# Improving a nanobody step by step against a carboxypeptidase regulatory-like domain protein

The target is a carboxypeptidase regulatory-like domain-containing protein from Candidatus Kaiserbacteria, and the sequence used may be one domain of it.

Target sequence: MSPIRYKPLLLPRLVKIGAISTALLLSVWYVGFQARFIIEGPRVVLSPEPAVVYKDRVVTLNGTATNITALSINGRPIATDPEGNFSEPVVLENGYTIMSIDARDRYGRAVHIERPLVFMPDDSSATGELSLSK

The binder is a nanobody, a single antibody domain that meets its target mainly through three loops, CDR1, CDR2 and CDR3.

Starting binder sequence: QVQLVESGGGSVQAGGSLRLSCAASGSIYSILAMGWYRQAPGKQRELVAAILSDGTTVYADFVKGRFTISRDNAKNTVYLQMNSLKPEDTAVYYCKADIRRRPYDRHGYDYWGQGTQVTVSS

In silico complex, binder last:
């Protein structure tokens, strides 16, 4: 008496279906996990907020920039520390300047911030230059 | 394609008044700031007064309440009313504007007028 051993045709097909389904679920999970990073946009916050008027030519802009790969002030690239903090001195010309802060994330999304800064030194033309002209 | 046209300069006796005007024309979506600078011979150009997009006004210390800046948004025009003029106010006065030409521009550009002479005689 020699029983014929055979595999159910359904078992190998179930193993293949199970493996394919698992691979698809892992792929969907991986894509969904990566898509989470796409949802989070770049953020830039000035802290403290700059004043409008300054008596000093050099003004330091402070803040944080997170989820970014590039950060610039008026087109000049700047860096952050590992926590995303930046502190960047800018030199103002006499009068008003519109400061532009631009950042991009790894997916090319951008944030743009404008702040007016006005540098007005103490009046030297009425006192100092009259003294020098004599 | 943006032009600033200045007017109102001239000669006046000390204690007199002048009113400067600067009209912006051309491709203008928004004006971020407008203002007046002056440059006397042998001196650096300096801010006199500015008006920002939110209506905030800024004056140099030497103005001491004698000048008033104002804006007509319908005409894209800024005015500088100059009262109690002194010989020290003699200079070429320049209009400056920071203007965004198109809605999708991410920043404005600075535009300058050609300047108008103000002469205050004693």
């Amino acid at each position: 008496m020699s029983p014929i051993r055979y595999k159910p045709l359904l078992l190998p097909r179930l193993v293949k279906i199970g493996a394919i389904s698992t691979a698809l679920l892992l792929s969907v999970w991986y894509v969904g996990f990566q898509a989470r990073f796409i949802i989070e946009g770049p953020r830039v916050v000035l802290s403290p907020e700059p004043a409008v008027v300054y008596k000093d030519r050099v003004v330091t802009l402070n803040g944080t920039a997170t989820n970014i790969t590039a950060l610039s002030i008026n087109g000049r690239p700047i860096a952050t520390d590992p926590e995303g903090n930046f502190s960047e001195p800018v030199v103002l010309e006499n009068g008003y300047t519109i400061m532009s802060i631009d950042a991009r994330d790894r997916y090319g999304r951008a944030v743009h911030i404008e702040r007016p800064l006005v540098f007005m030194p103490d009046d030297s033309s009425a006192t100092g230059e009259l003294s020098l002209s004599k | 394609q943006v032009q600033l046209v200045e007017s109102g300069g001239g000669s006046v006796q000390a204690g007199g008044s002048l009113r400067l005007s600067c009209a912006a024309s051309g491709s203008i979506y928004s004006i971020l700031a407008m203002g007046w600078y002056r440059q006397a011979p042998g001196k650096q150009r300096e801010l006199v007064a500015a008006i920002l997009s939110d209506g905030t006004t800024v004056y140099a210390d030497f103005v001491k309440g004698r000048f008033t800046i104002s804006r007509d948004n319908a005409k894209n025009t800024v005015y500088l009313q100059m009262n109690s003029l002194k010989p020290e106010d003699t200079a070429v006065y320049y209009c400056k504007a920071d203007i965004r030409r198109r809605p999708y521009d991410r920043h404005g550009y600075d535009y300058w007028g050609q300047g108008t002479q103000v002469t205050v005689s004693s």

Residues are numbered sequentially along each chain, not by an antibody scheme. The structures and the binding verdicts alike were computed from modelled interfaces; nothing was measured.

In the starting model, the binder lay across target strands carrying Y96, I98, H112, E114, P116 and V118. Y96 was the hub: the binder's A33 (CDR1), A50 (CDR2), Y37 (framework) and K96 (CDR3) all packed against it. Nearby, L32 (CDR1) and D98 (CDR3) lay against I98, L52 (CDR2) against P116, and V58 (CDR2) against V53, V118 and M120. Charge pairs joined the binder's D61 to K55 and its R100 to E114.

At each step, one or two substitutions were made in the parent, meaning the best design so far. A variant became the new parent only if it ranked higher.

## Step 1: R106→P

This CDR3 substitution left the computed ranking about the same, and the parent was kept. R106 had made a backbone hydrogen bond to the target's H112. P106 only grazed S100, D102 and H112, while the binder's L47 exchanged a backbone hydrogen bond to N94 for packing on Y96. These small gains and losses may simply have balanced.

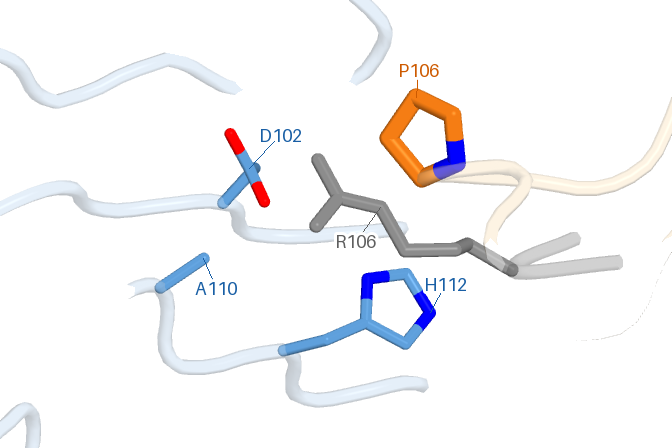
Close-up of R106→P, with the old side chain gray, the new one orange and target residues D102, A110 and H112 blue. Throughout, dashed lines are the polar contacts of just the one model drawn; some don't hold up in repeat predictions, and the text doesn't count them.

## Step 2: A33→M and R106→L

With one substitution in CDR1 and one in CDR3, the variant ranked lower, so the parent stayed. A33 had packed on Y96, and R106 had held H112 through its backbone. The model gave no trustworthy placement for the variant, so its contacts cannot explain the result. Methionine's greater bulk beside Y96 may have been a problem, but the two changes were not separated.

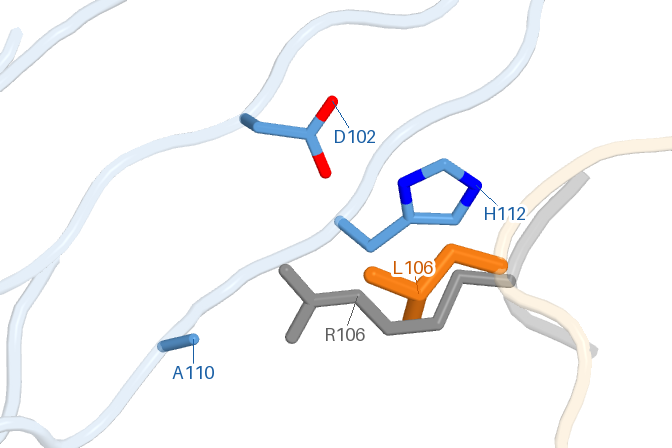
Close-up of R106→L, laid onto the earlier design's pose, near target residues D102, A110 and H112.

## Step 3: L32→P and R106→G

This pair, again split between CDR1 and CDR3, was predicted to bind worse than the parent, which was retained. L32 had rested on I98, a greasy match, and R106 had bonded to H112 through its backbone. No dependable pose emerged. Proline offers less nonpolar surface than leucine, which may have weakened the hold on I98, though glycine at 106 could equally be responsible.

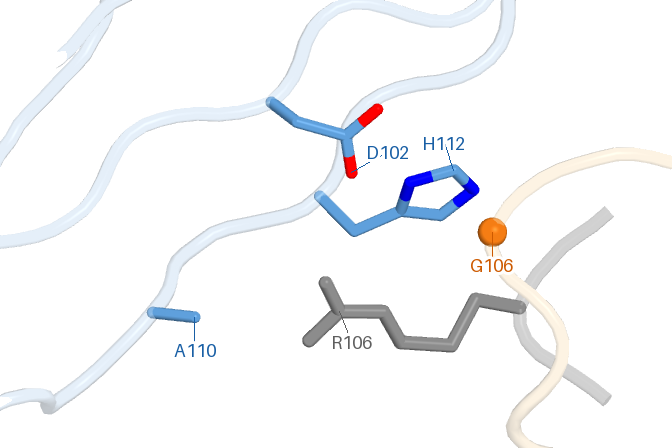
Close-up of R106→G, laid onto the earlier design's pose, near target residues D102, A110 and H112.

## Step 4: G35→L and V58→L

Computed binding went down sharply, and the parent was unchanged. G35, at the end of CDR1, had only brushed Y96, while V58 in CDR2 had nestled among V53, V118 and M120. The variant's pose was too uncertain to read. Both substitutions added bulk at places already close to the target, a plausible source of crowding.

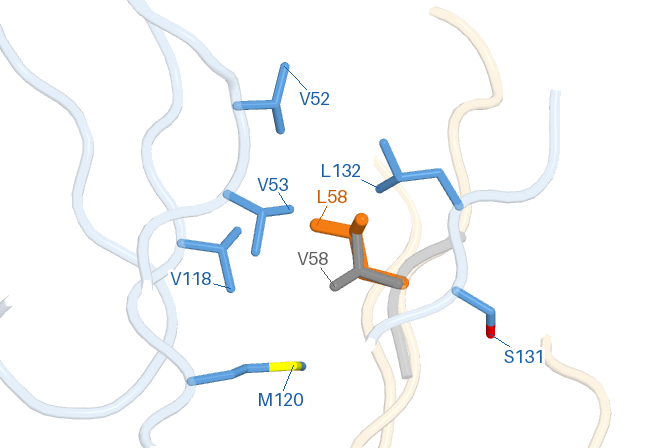
Close-up of V58→L, near target residues V52, V53, V118, M120, S131 and L132.

## Step 5: G35→R and D98→E

This variant ranked far lower, and the parent carried on. G35 had sat lightly beside Y96, and D98 in CDR3 had packed on I98. Again the model could not place the variant reliably. Arginine is much larger than glycine and may not have fitted beside Y96, but the contribution of D98→E remains unknown.

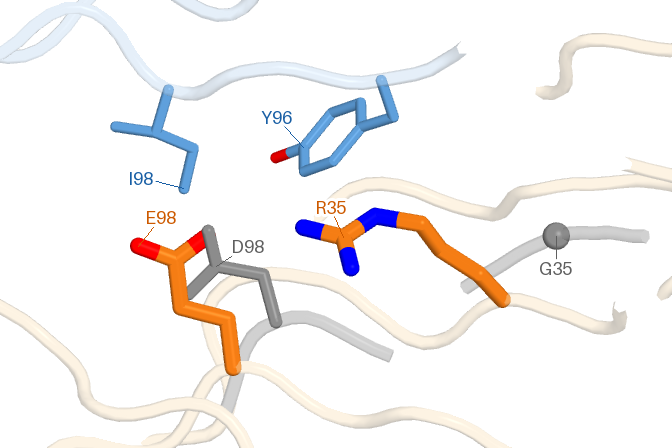
Close-up of D98→E and G35→R, near target residues Y96 and I98.

## Step 6: L32→K

This single CDR1 substitution ranked higher and became the new parent. L32 had packed on I98; K32 instead formed a salt bridge with the target's E114. The likely reason is charge: a positive lysine suits a negative glutamate, and the gain apparently outweighed the lost nonpolar contact.

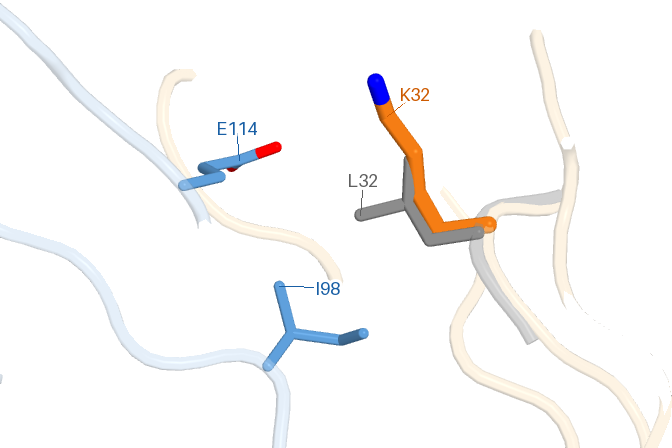
Close-up of L32→K, near target residues I98 and E114.

## Step 7: M34→V and L52→V

The pair was expected to reduce affinity, so the K32 parent remained. V34, in CDR1, touched Y96 as faintly as M34 had. In CDR2, L52 had packed on P116, which V52 scarcely reached. A50 also lost its packing on Y96, although D98 gained a backbone hydrogen bond there. Valine's shorter side chain probably left P116 poorly covered.

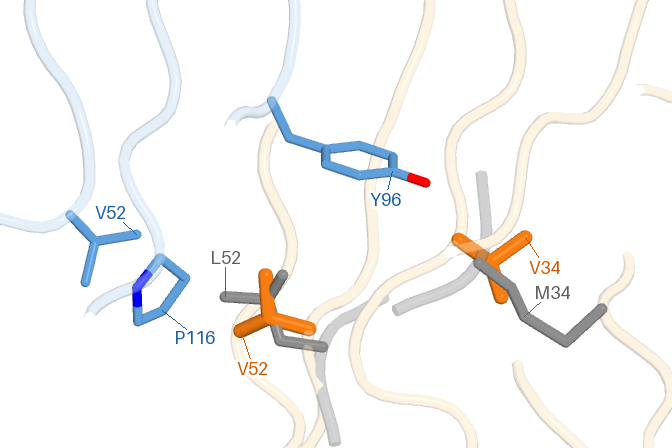
Close-up of L52→V and M34→V, near target residues V52, Y96 and P116.

## Step 8: G35→S

Even this small CDR1 substitution ranked lower on its own, and the parent stayed in place. S35 packed on Y96 where G35 had merely brushed it, and D98 gained a backbone hydrogen bond to the same residue. In exchange, A50 lost its packing on Y96 and K96 lost its backbone hydrogen bond. The added side chain may have disturbed neighbors that were already using Y96 well.

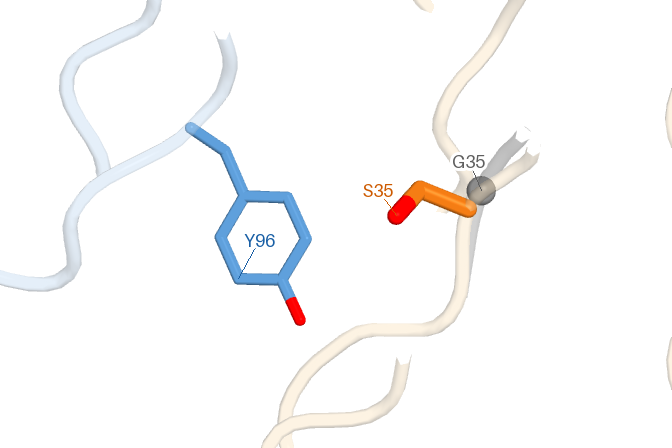
Close-up of G35→S, near target residue Y96.

## Step 9: L52→F and V58→I

With both CDR2 substitutions in place, computed binding went up, and this variant became the parent. L52 had packed on P116 alone; F52 spread across Y96, I98, P116 and V118. I58 kept V58's contacts with V53, V118 and M120 and added V52. The pose shifted, bringing K32 into packing contact with E114, G35 into a backbone hydrogen bond with Y96, and L47 onto Y96. Larger nonpolar side chains probably suited this mostly nonpolar surface, but the pair shares the credit.

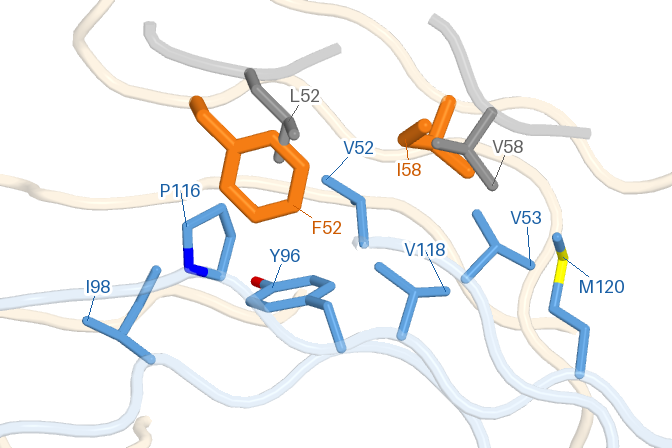
Close-up of V58→I and L52→F, near target residues V52, V53, Y96, I98, P116, V118 and M120.

## Step 10: G35→N and F52→Y

Predicted binding was much worse for this pair, and the parent held. In the parent, G35 had bonded to Y96 through its backbone, and F52 had covered Y96, I98, P116 and V118. No reliable pose was available for the variant. Both replacements are more polar, which may have suited the site poorly, but this step cannot say which did the harm.

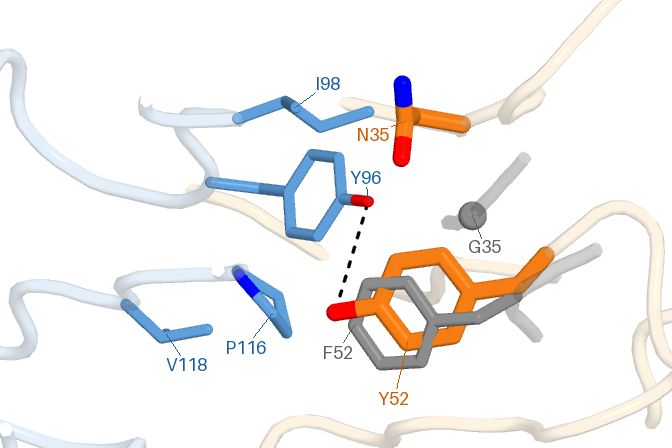
Close-up of F52→Y and G35→N, near target residues Y96, I98, P116 and V118.

## Step 11: F52→Y

Tested alone, this CDR2 substitution still ranked far lower, and the parent was kept. Y52 packed on I98 and P116 but no longer on Y96 or V118, and K32 lost its packing on E114. A new salt bridge between the binder's R106 and the target's D102 did not make up the difference. Tyrosine is phenylalanine plus a polar hydroxyl, which was probably unwelcome against this nonpolar patch.

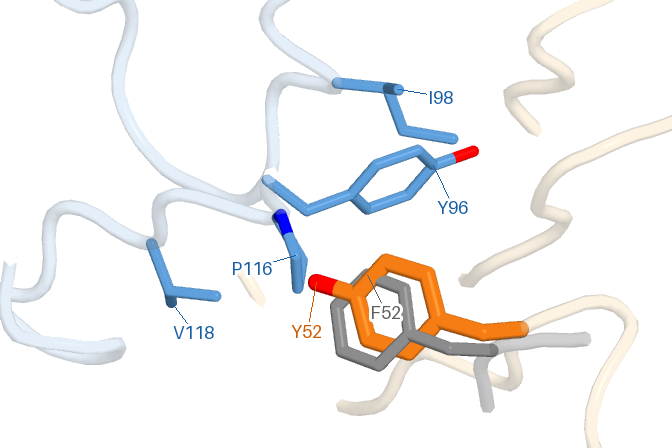
Close-up of F52→Y alone, near target residues Y96, I98, P116 and V118.

## Step 12: Y59→F

The ranking was essentially unchanged by this CDR2 substitution, so the parent was not replaced. Y59 and F59 both barely met M120. F52 lost its contact with V118, while the binder's D110 no longer sat near the like-charged E93. A residue at the fringe probably had little influence, with or without its hydroxyl.

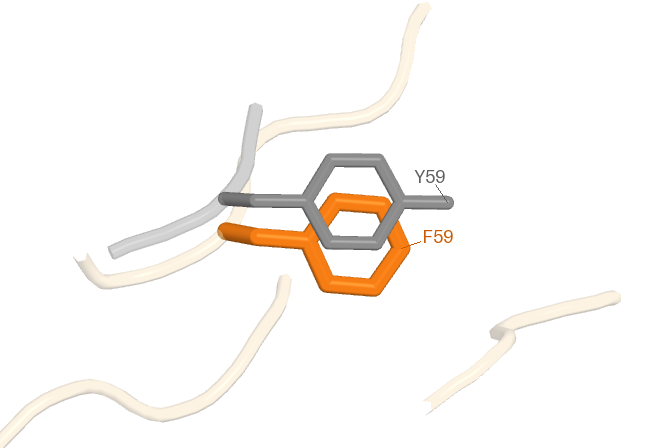
Close-up of Y59→F, with no target residue near enough to be drawn.

## Step 13: G35→L and D110→S

This combination of CDR1 and CDR3 substitutions was predicted to bind far worse, and the parent remained. L35 packed on Y96 in place of G35's backbone hydrogen bond, and S110 removed a negative charge from beside E93. The pose shifted: D98 gained a hydrogen bond and packing on Y96, but K32 lost its packing on E114, A33 lost I98, and Y37 lost its packing on Y96. Leucine's bulk may have forced that rearrangement, though the pair leaves this unproven.

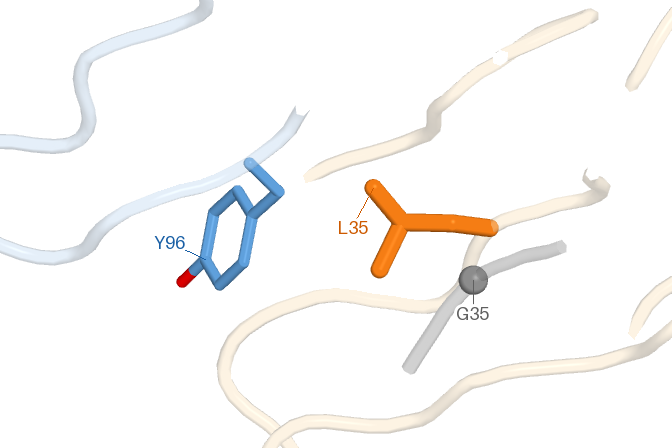
Close-up of G35→L, near target residue Y96.

## Step 14: D98→N and R106→P

These two CDR3 substitutions together ranked higher, giving a new parent. N98 kept the packing on I98 without D98's charge. R106 had packed on D102 while lying near the target's like-charged R104; P106 packed on H112 and made a backbone hydrogen bond to it. The binder's H107 gained a hydrogen bond to D102 and packing on H112. There were losses too: G35's backbone bond to Y96, L47's packing on Y96 and R100's salt bridge with E114. Relief from the clash of like charges may have helped, but the two substitutions were not separated.

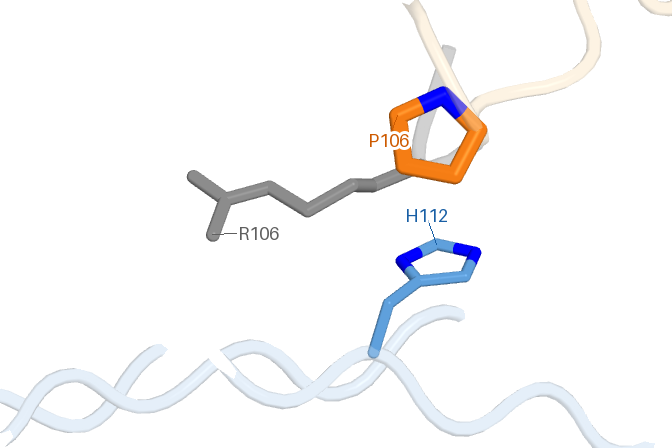
Close-up of R106→P, with the old binder laid onto the new pose, near target residue H112.

## Step 15: A33→S and P106→I

Computed binding went down by a large margin, and the parent was left as it was. S33 kept A33's packing on Y96 and added a hydrogen bond to it. I106, however, only skimmed D102, H112 and E114, where P106 had both packed on and bonded to H112, and H107 lost its packing there. The weakened CDR3 contact is the likelier cause, though S33 cannot be cleared.

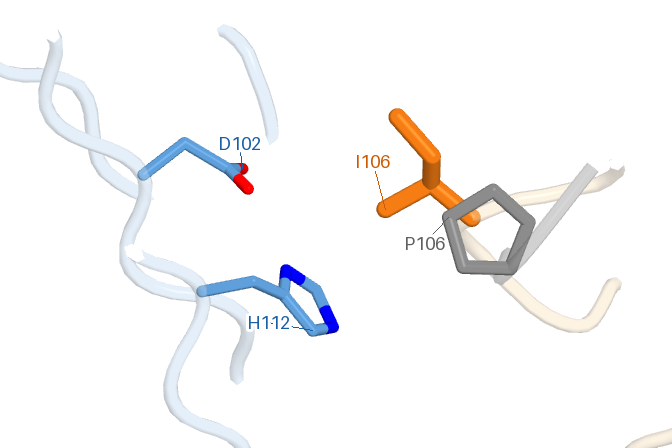
Close-up of P106→I, with the old binder laid onto the new pose, near target residues D102 and H112.

## Step 16: A33→L

This lone CDR1 substitution ranked far lower, and the parent persisted. L33 packed on both Y96 and I98, more than A33 had managed. Yet F52 lost Y96, I98 and V118. The larger leucine probably took up space that F52 had been using.

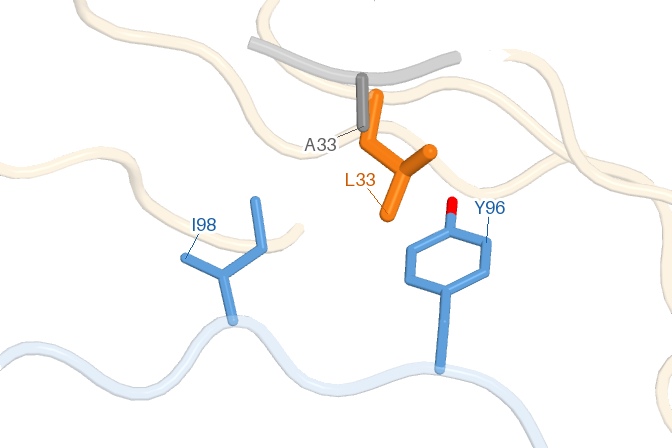
Close-up of A33→L, near target residues Y96 and I98.

## Step 17: K32→V and F52→L

The pair was expected to reduce affinity greatly, and the parent stood. V32 packed on I98 and E114 but could not keep K32's salt bridge, and L52 retained only P116 from F52's four contacts. The pose shifted, R100 regained a salt bridge with E114, and P106 lost its packing on H112. Losing both a charge match and an aromatic ring plausibly explains the drop, in proportions that are unknown.

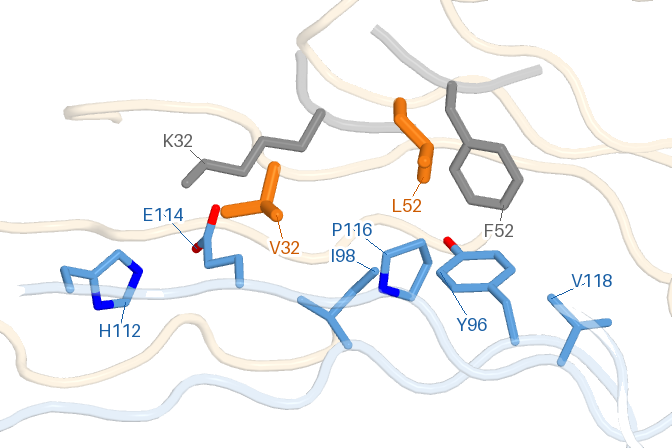
Close-up of F52→L and K32→V, near target residues Y96, I98, H112, E114, P116 and V118.

## The final design

The best design was the parent from step 14. It carried L32→K, L52→F, V58→I, D98→N and R106→P, and it ranked far higher than the starting binder.

Final binder sequence: QVQLVESGGGSVQAGGSLRLSCAASGSIYSIKAMGWYRQAPGKQRELVAAIFSDGTTIYADFVKGRFTISRDNAKNTVYLQMNSLKPEDTAVYYCKANIRRRPYDPHGYDYWGQGTQVTVSS

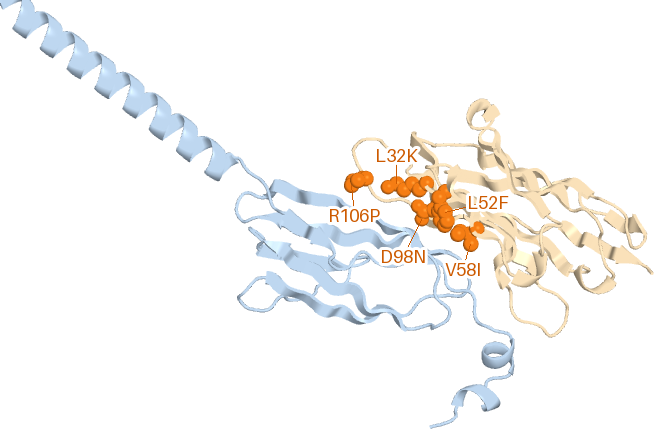
The whole final complex, with the target pale blue, the binder pale orange and the side chains that differ from the start shown as orange spheres.

## What this target wants from a binder

The predictions favor a broad nonpolar contact centered on Y96, I98, P116 and V118, with matched charges at its edge. Position 52 called for a large aromatic side chain without a polar group: phenylalanine arrived in a successful pair, and tyrosine alone was much worse. Position 58 favored a branched nonpolar residue, with isoleucine succeeding beside F52, while leucine failed only in a pair.

Position 32 favored a positive charge facing E114, as lysine showed on its own. Near Y96, small residues were preferred. Every replacement of G35 ranked lower, including serine alone, and A33 did not tolerate leucine.

In CDR3, N98 and P106 improved the ranking together. Proline alone had been neutral in the original parent, so its value may depend on its surroundings. Y37, D61 and K96 kept their contacts with Y96 or K55 in the final model but were never varied, so keeping them is a sensible default, not a tested rule.

The predictions advise against bulk at 33 or 35, a hydroxyl at the tip of residue 52, and giving up the positive charge at 32. They also warn against counting contacts alone: S35 and L33 both gained packing, yet ranked lower as their neighbors lost theirs.